# Fitting a nanobody to the strands of ribosomal protein uS17

One lysine stands out on small ribosomal subunit protein uS17 from Phytoplasma australiense. In the starting model, a nanobody surrounds it with a tyrosine, a tryptophan and an asparagine, and meets its charge with an aspartate. Every structure and binding outcome here comes from computation rather than experiment.

The target sequence: MKRNSRKTFVGKVVSDKMQKTITVVVDIYKKDPLYGKRVRQSKKFHVHDEEQVAKIGNLVNFMETRPLSKTKKFRLLKVLSHGKESEVRHSGETK

The starting nanobody: QVQLQESGGGLVQAGGSLRLSCAVSGSLSSNYFMGWYRQAPGKQREFVASITSKGSTDYRDSVKGRFTISRDNAKNTVYLQMNSLKPEDTAVYYCNALLIDGYYYGESEDYWGQGTQVTVSS

Backbone model:
Amino acid sequence: MKRNSRKTFVGKVVSDKMQKTITVVVDIYKKDPLYGKRVRQSKKFHVHDEEQVAKIGNLVNFMETRPLSKTKKFRLLKVLSHGKESEVRHSGETK
Amino acid sequence: QVQLQESGGGLVQAGGSLRLSCAVSGSLSSNYFMGWYRQAPGKQREFVASITSKGSTDYRDSVKGRFTISRDNAKNTVYLQMNSLKPEDTAVYYCNALLIDGYYYGESEDYWGQGTQVTVSS
């Protein structure tokens, strides 16, 4: 029962400086209801990484869990990718 | 439901090659990750390689250039070609599929194979 109705997320690790805690950014594309354009929003999550297996740049899968602290309600499930460097077409594109 | 069936493991000499296969029965969602993970005795399971529904791939640094993940859509099978094998690659290799329903907020279904042993001797 409990293993198939929880929200899970995929995001990129942006900090691993805290004790057994990573900060993960999830990029969300929403269609603007008025104009139909895609709008990118980012949310940050504090994710428990008990074994400290995730590093900055990794793409990870994580899920909601019972609160581990007042700001940490998520735990790492697995690393999905060690990540290509963030040079993948973002700000500062030059010719 | 999705079932994953791994094959291709075995004993091989250092420097040798193996190809692991993960046959997928059932339907994948339009948005998914599939990947290979490995676990040596007494160690935690670690990421090896991944491929997305869009075909984007990535690898653990220690296997880049030696391992290649690929997918044959016609056969509904994911492969891990492992070349230049080293004793430190010895582990049980697991196939994983993470089926994502919706963009980033949907329920996910996490499926694992039973694992296939890879042993690399010197």

That lysine is target K78, with residues numbered sequentially along each chain rather than by an antibody scheme. Each variant mutates the parent, meaning the best binder so far.

## The strand edge around target L80

The first variant is F33->D/S50->D. In the parent, F33 in CDR1 rests against target L59 and L80, while S50 in CDR2 hydrogen-bonds to the backbone of that same L80. Binding-wise, the variant is predicted to be severely impaired. It has no reliable pose, plausibly because two carboxylates are costly to bury beside leucines.

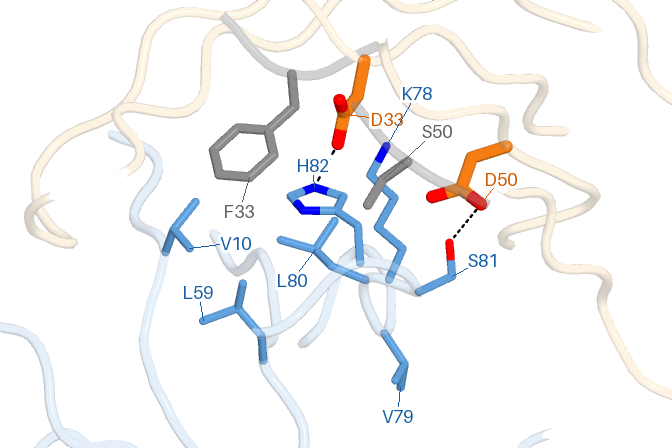
F33->D/S50->D near target L59 and L80, with old side chains in gray, new ones in orange and target residues in blue. In every panel, a dashed line is a polar contact in that particular model; a bond that most other predictions lack is treated as absent in the text.

S50->Y/S108->M replaces two serines: S50 bonds to the target L80 backbone, and S108 in CDR3 to target T8. The sequence containing this pair is predicted to bind far more loosely. No clear placement emerges. Both sites may need a small hydroxyl-bearing side chain, though either mutation could be responsible.

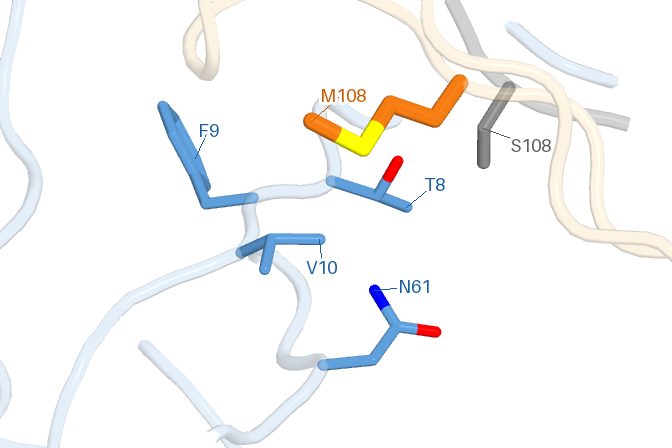
S108->M beside target T8, F9 and N61.

In D58->L/G106->S, the CDR2 aspartate starts out hydrogen-bonded to target S81 and the G83 backbone, while the CDR3 glycine grazes target T8. Owing to these mutations, the modelled complex weakens. Its geometry is uncertain, but leucine's side chain cannot make aspartate's hydrogen bonds, which is a likely cost.

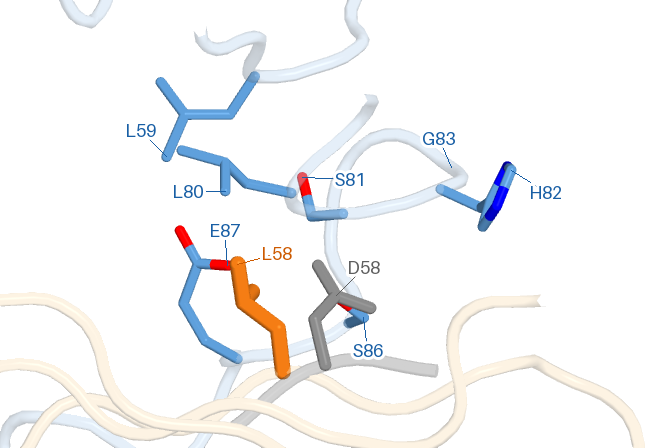
D58->L near target S81, H82 and G83.

## CDR3 and the target's hydrophobic patches

L98->F/Y105->A/S108->G changes three CDR3 residues. L98 sits against target N61 and L80, Y105 against target F9 and I28, and S108 bonds to target T8. The combination weakens predicted binding and leaves the pose unresolved. Phenylalanine may crowd its site, while alanine and glycine give up a ring and a hydroxyl.

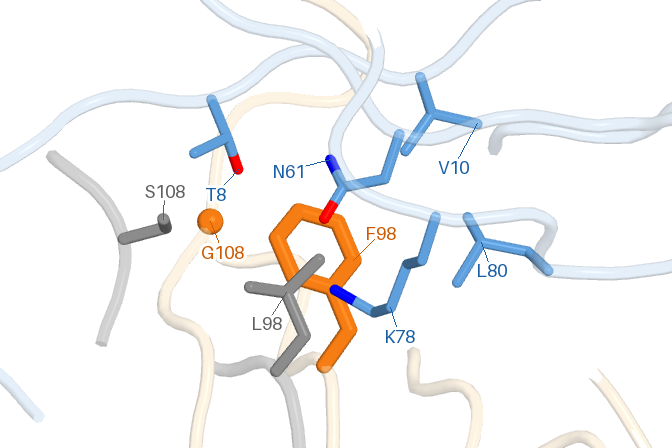
L98->F and S108->G with target T8, N61 and L80.

S56->E/L98->W/Y105->F revisits the same leucine and tyrosine and adds S56, a CDR2 residue with no lasting target contact. With these mutations, the modelled binder appears to bind much less tightly. It finds no convincing position. Since phenylalanine keeps the ring at 105, tryptophan's bulk is a reasonable suspect, although the added charge could also matter.

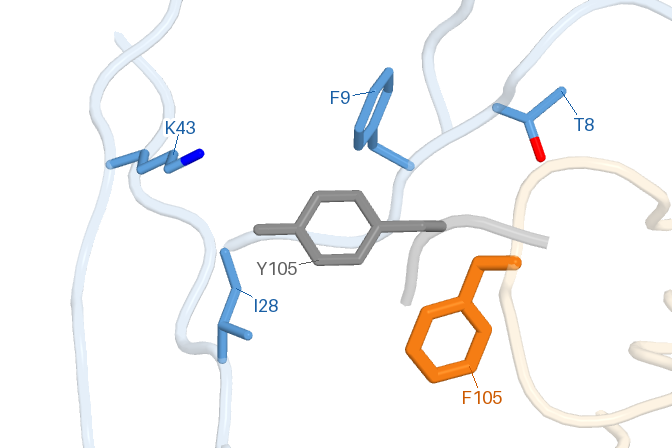
Y105->F near target F9 and I28, with the variant laid onto the parent's pose.

F33->M/Y104->M/Y105->W alters the rings lying on target L59 and L80 and on target F9 and I28. It also replaces Y104, which skims target F9, V10 and V26 through Y29. In this model, the trio appears to leave the binder worse at binding. The new contacts are uncertain, but flexible methionine may cover the leucines less well than a flat ring.

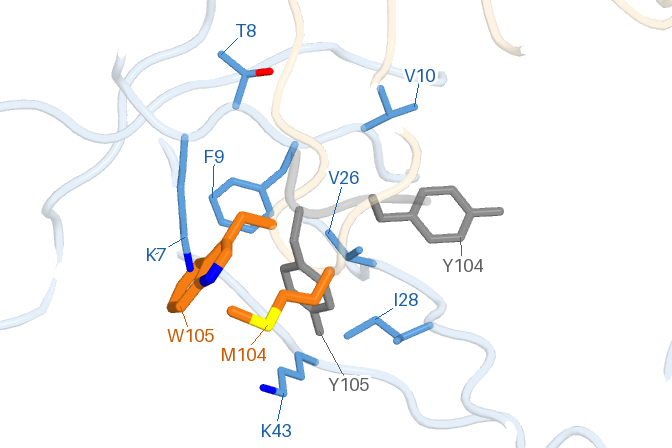
Y105->W and Y104->M overlaid on the parent's pose, near target F9, V10 and I28.

Y103->L/Y105->N/G106->I stays within CDR3. Y103 brushes target Y29, Y105 leans on target F9 and I28, and G106 just reaches target T8. Binding-wise, the variant is predicted to be about unchanged, so the parent stays. L103 still brushes target Y29, N105 lightly touches target T8 through V10, and I106 settles against target F9. Isoleucine may make up for the tyrosine's lost packing.

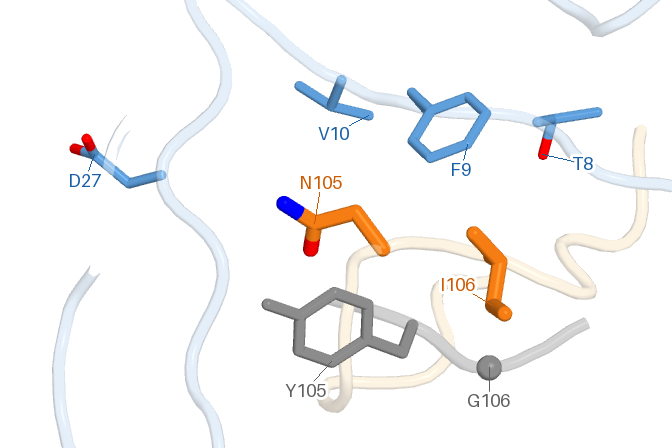
Y105->N and G106->I near target T8, F9 and V10, with the parent laid onto the new pose.

F33->S/L98->Q/D110->K changes two hydrophobic neighbors of target L80, plus the CDR3 aspartate that forms a salt bridge with target K78. This sequence is expected to bind far more loosely. No dependable pose remains. Polar replacements probably cover the leucine poorly, and K110 would put a positive charge beside the target's lysine.

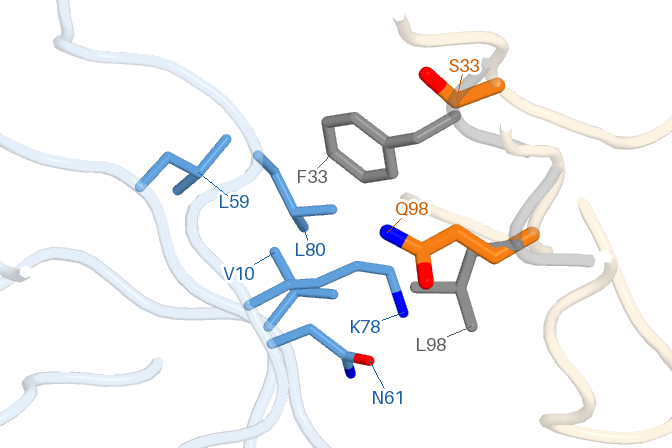
L98->Q and F33->S overlaid on the parent's pose, near target L59, N61 and L80.

F33->L/Y104->F swaps the ring on target L59 and L80 for a branched chain and removes the hydroxyl from the loosely engaged Y104. Owing to this pair, the computed complex weakens, with no well-defined arrangement. Hydrophobicity alone may be insufficient at binder position 33, although the two effects cannot be separated.

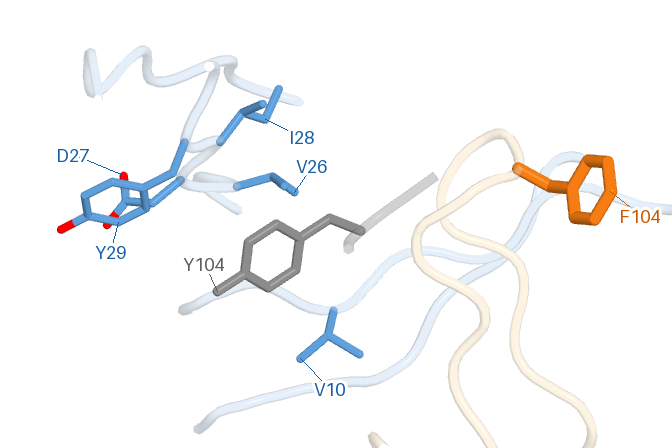
Y104->F overlaid on the parent's pose, near target V10 and V26 through Y29.

Y104->R/G106->S replaces two residues with only glancing contacts, the tyrosine around target V26 through Y29 and the glycine at target T8. The pair leaves predicted binding essentially unchanged and is not kept. The pose shifts: R104 grazes target Y29, S106 skims target T8, F9 and V26 through I28, and binder D58 loses its bond to target G83. This stretch of CDR3 seems adaptable, which points toward D58->L as the problem when G106->S appeared earlier.

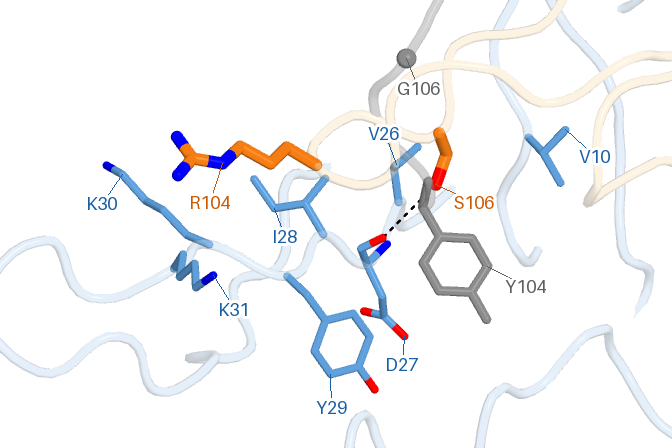
G106->S and Y104->R near target V26 through Y29, with the parent laid onto the new pose.

## CDR2 and the loop after target S81

D58->E/E107->D/S108->P lengthens the acid bonded to target S81 and G83, shortens one that grazes target S5 and R6, and replaces the serine bonded to target T8. With these mutations, the binder is predicted to hold less tightly. Its placement is unclear. Reach may matter as well as charge at 58, and proline at 108 offers neither a hydroxyl nor a backbone NH.

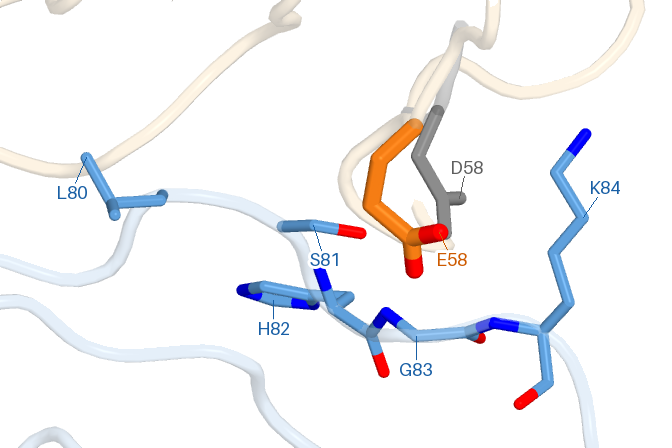
D58->E overlaid on the parent's pose, beside target S81, H82 and G83.

D58->P/Y104->L/S108->E again changes the partners of target S81 and T8, along with the lightly touching Y104. In this model, the combination appears to leave the binder far worse at binding. There is no trustworthy pose to inspect, but disturbing hydrogen bonds at two separate parts of the interface could explain the drop.

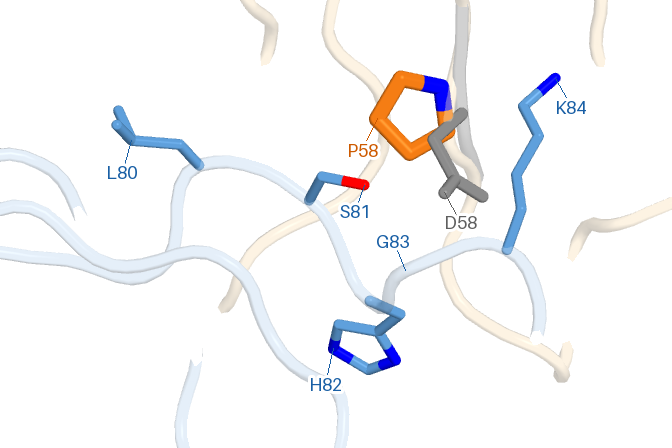
D58->P overlaid on the parent's pose, near target L80 through K84.

F33->P/D58->R/G106->Y replaces the ring on target L59 and L80, the acid at target S81, and the glycine near target T8. Binding-wise, the variant is heavily impaired in the prediction, and no stable placement is found. Proline may distort the binder's backbone, while arginine is probably a poor stand-in for a short hydrogen-bond acceptor.

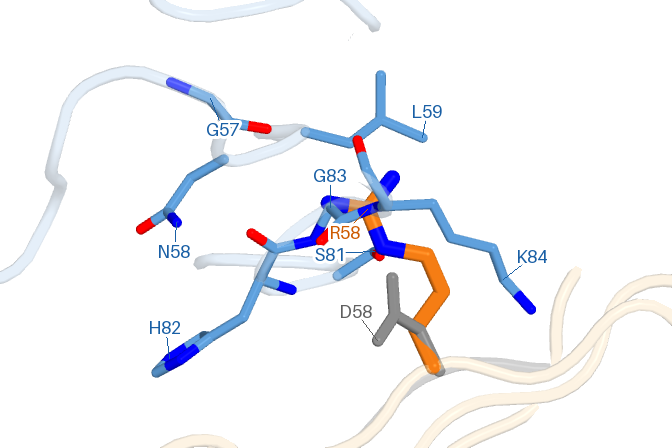
D58->R overlaid on the parent's pose, near target L59, S81 and G83.

## CDR3 along target T8 to K12

G102->E/E107->P changes a glycine with no consistent target contact and the glutamate that grazes target S5 and R6. The sequence containing these mutations is predicted to bind more tightly and becomes the parent. E102 just reaches target R38, P107 has no steady partner, and binder G106 gains a backbone-to-backbone hydrogen bond with target T8. Proline may hold the loop in a shape suited to strand pairing, and glutamate may benefit from the nearby positive charge. Neither is tested alone.

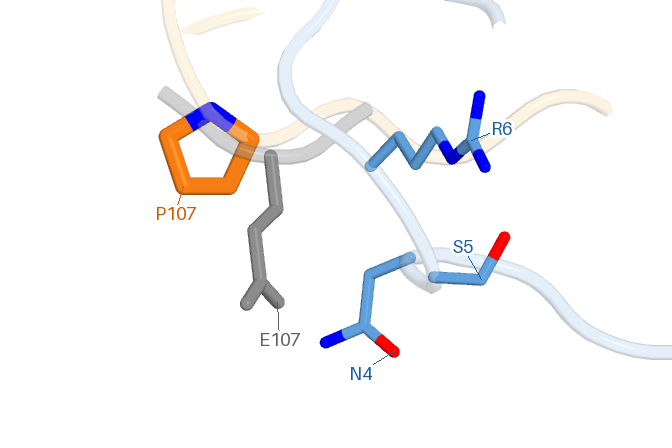
E107->P near target N4, S5 and R6.

On this parent comes L98->V/Y103->G/Y105->L. Here L98 contacts target N61 and L80, Y103 rests on target Y29, and Y105 lies against target F9 and I28. The trio strengthens predicted binding and is carried forward.

The pose shifts. V98 keeps target N61, G103 has no lasting contact, and L105 nestles against target V10, G11, K12 and D27. Binder G106 now pairs with the backbone of target V10, binder I100 packs against that valine, and binder D58 meets target H82. In exchange, binder F33 loses a contact with target V10, and framework F47 leaves target V79 and L80. The smaller side chains may together let CDR3 lie closer along the target strand.

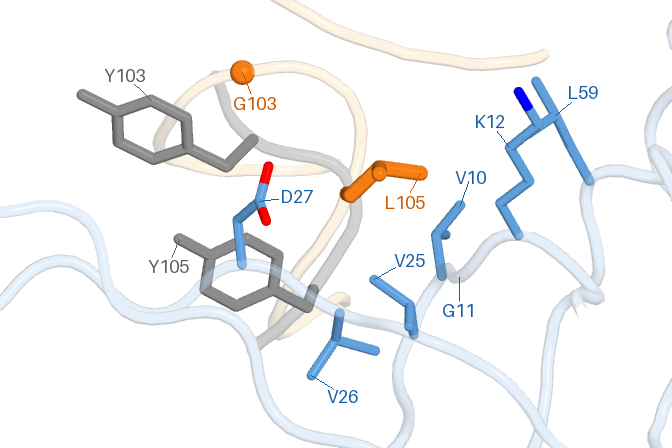
Y105->L and Y103->G near target V10, G11, K12 and D27, with the previous parent laid onto the new pose.

S50->Y/S108->T returns to the two serines. S50 still bonds to the target L80 backbone. S108 now lies against target F9 and hydrogen-bonds with target T8, N61 and the F9 backbone. With this pair, the modelled binder appears to bind far less tightly, and its pose is undetermined. Both variants containing S50->Y fare badly, suggesting that tyrosine is too large there, though threonine's extra methyl could also disturb the network at 108.

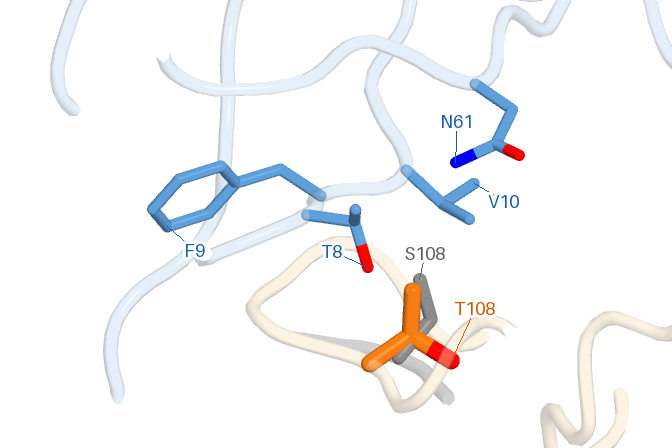
S108->T beside target T8, F9, V10 and N61.

N96->I/G106->A changes the CDR3 asparagine against target K78 and the glycine paired with target V10. In this model, the mutations appear to leave the binder much worse at binding. No credible pose emerges. Branched, nonpolar isoleucine may fit poorly beside the lysine. Position 106 accepted larger residues earlier, so any cost from alanine would probably reflect the loop's new arrangement.

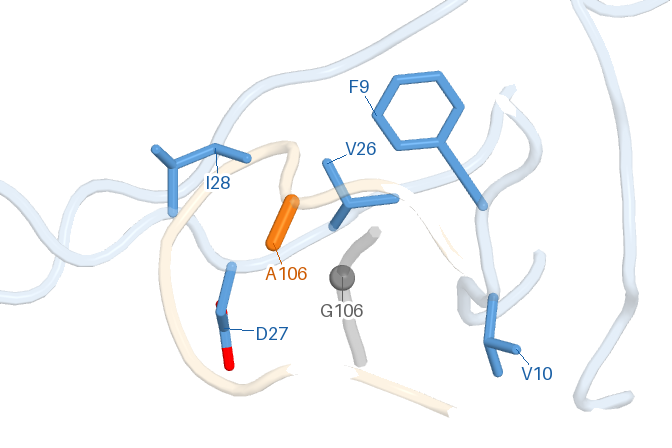
G106->A overlaid on the parent's pose, near target F9, V10 and I28.

P107->I/S108->N replaces the proline, now resting on target F9 and I28, and the serine bonded to target T8, F9 and N61. Binding-wise, the variant is predicted to be greatly impaired. The pose moves, leaving I107 only brushing target K7 through F9 and N108 grazing target R6 and T8. Binder L105 loses target V10 and G11, and binder G106 loses its backbone bond to target V10. The proline and serine together seem to keep their neighbors aligned with the strand.

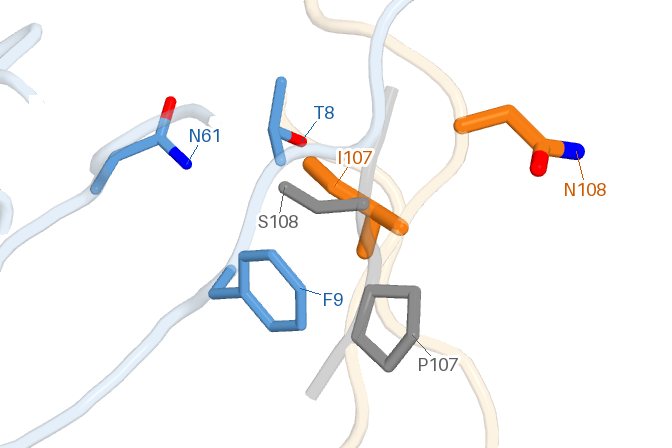
S108->N and P107->I near target T8, F9 and N61, with the parent laid onto the new pose.

## What this surface wants from a binder

The best design carries L98->V/G102->E/Y103->G/Y105->L/E107->P. It is predicted to bind far better than the starting nanobody, although confidence in its modelled interface is only moderate.

Its sequence: QVQLQESGGGLVQAGGSLRLSCAVSGSLSSNYFMGWYRQAPGKQREFVASITSKGSTDYRDSVKGRFTISRDNAKNTVYLQMNSLKPEDTAVYYCNAVLIDEGYLGPSEDYWGQGTQVTVSS

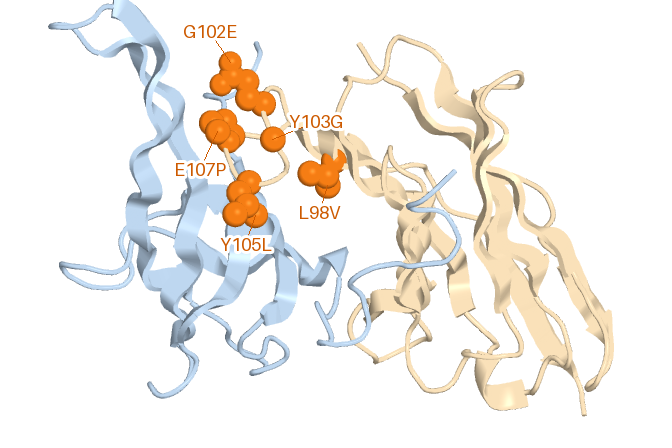
The whole final complex, with the target in pale blue, the binder in pale orange and the mutated side chains as orange spheres.

Around target K78, the predictions favor keeping the binder's acidic D110 and the packing of Y37, N96 and W112. Farther along, they favor aromatic F33 over target L59 and L80, small S50 at the target L80 backbone, and short, acidic D58 beside target S81 and H82.

Along target T8 to K12, they favor a CDR3 that pairs backbone to backbone. Binder L105 supplies aliphatic packing, G106 a backbone hydrogen bond, P107 a rigid ring against target F9 and I28, and S108 a compact hydroxyl. Nearby, binder V98 fits against target N61, I100 covers target V10, and E102 rests on target Y29 while forming a salt bridge with target R38.

The predictions disfavor variants that replace the ring at binder position 33, put bulky aromatics at 50 or 98, reverse the charge at 110, or substitute D58 or S108. Because every mutation arrives with others, these preferences are inferences from combinations. Overall, they favor preserving the contacts around target K78 to S81 while reshaping CDR3 to follow the target's strand.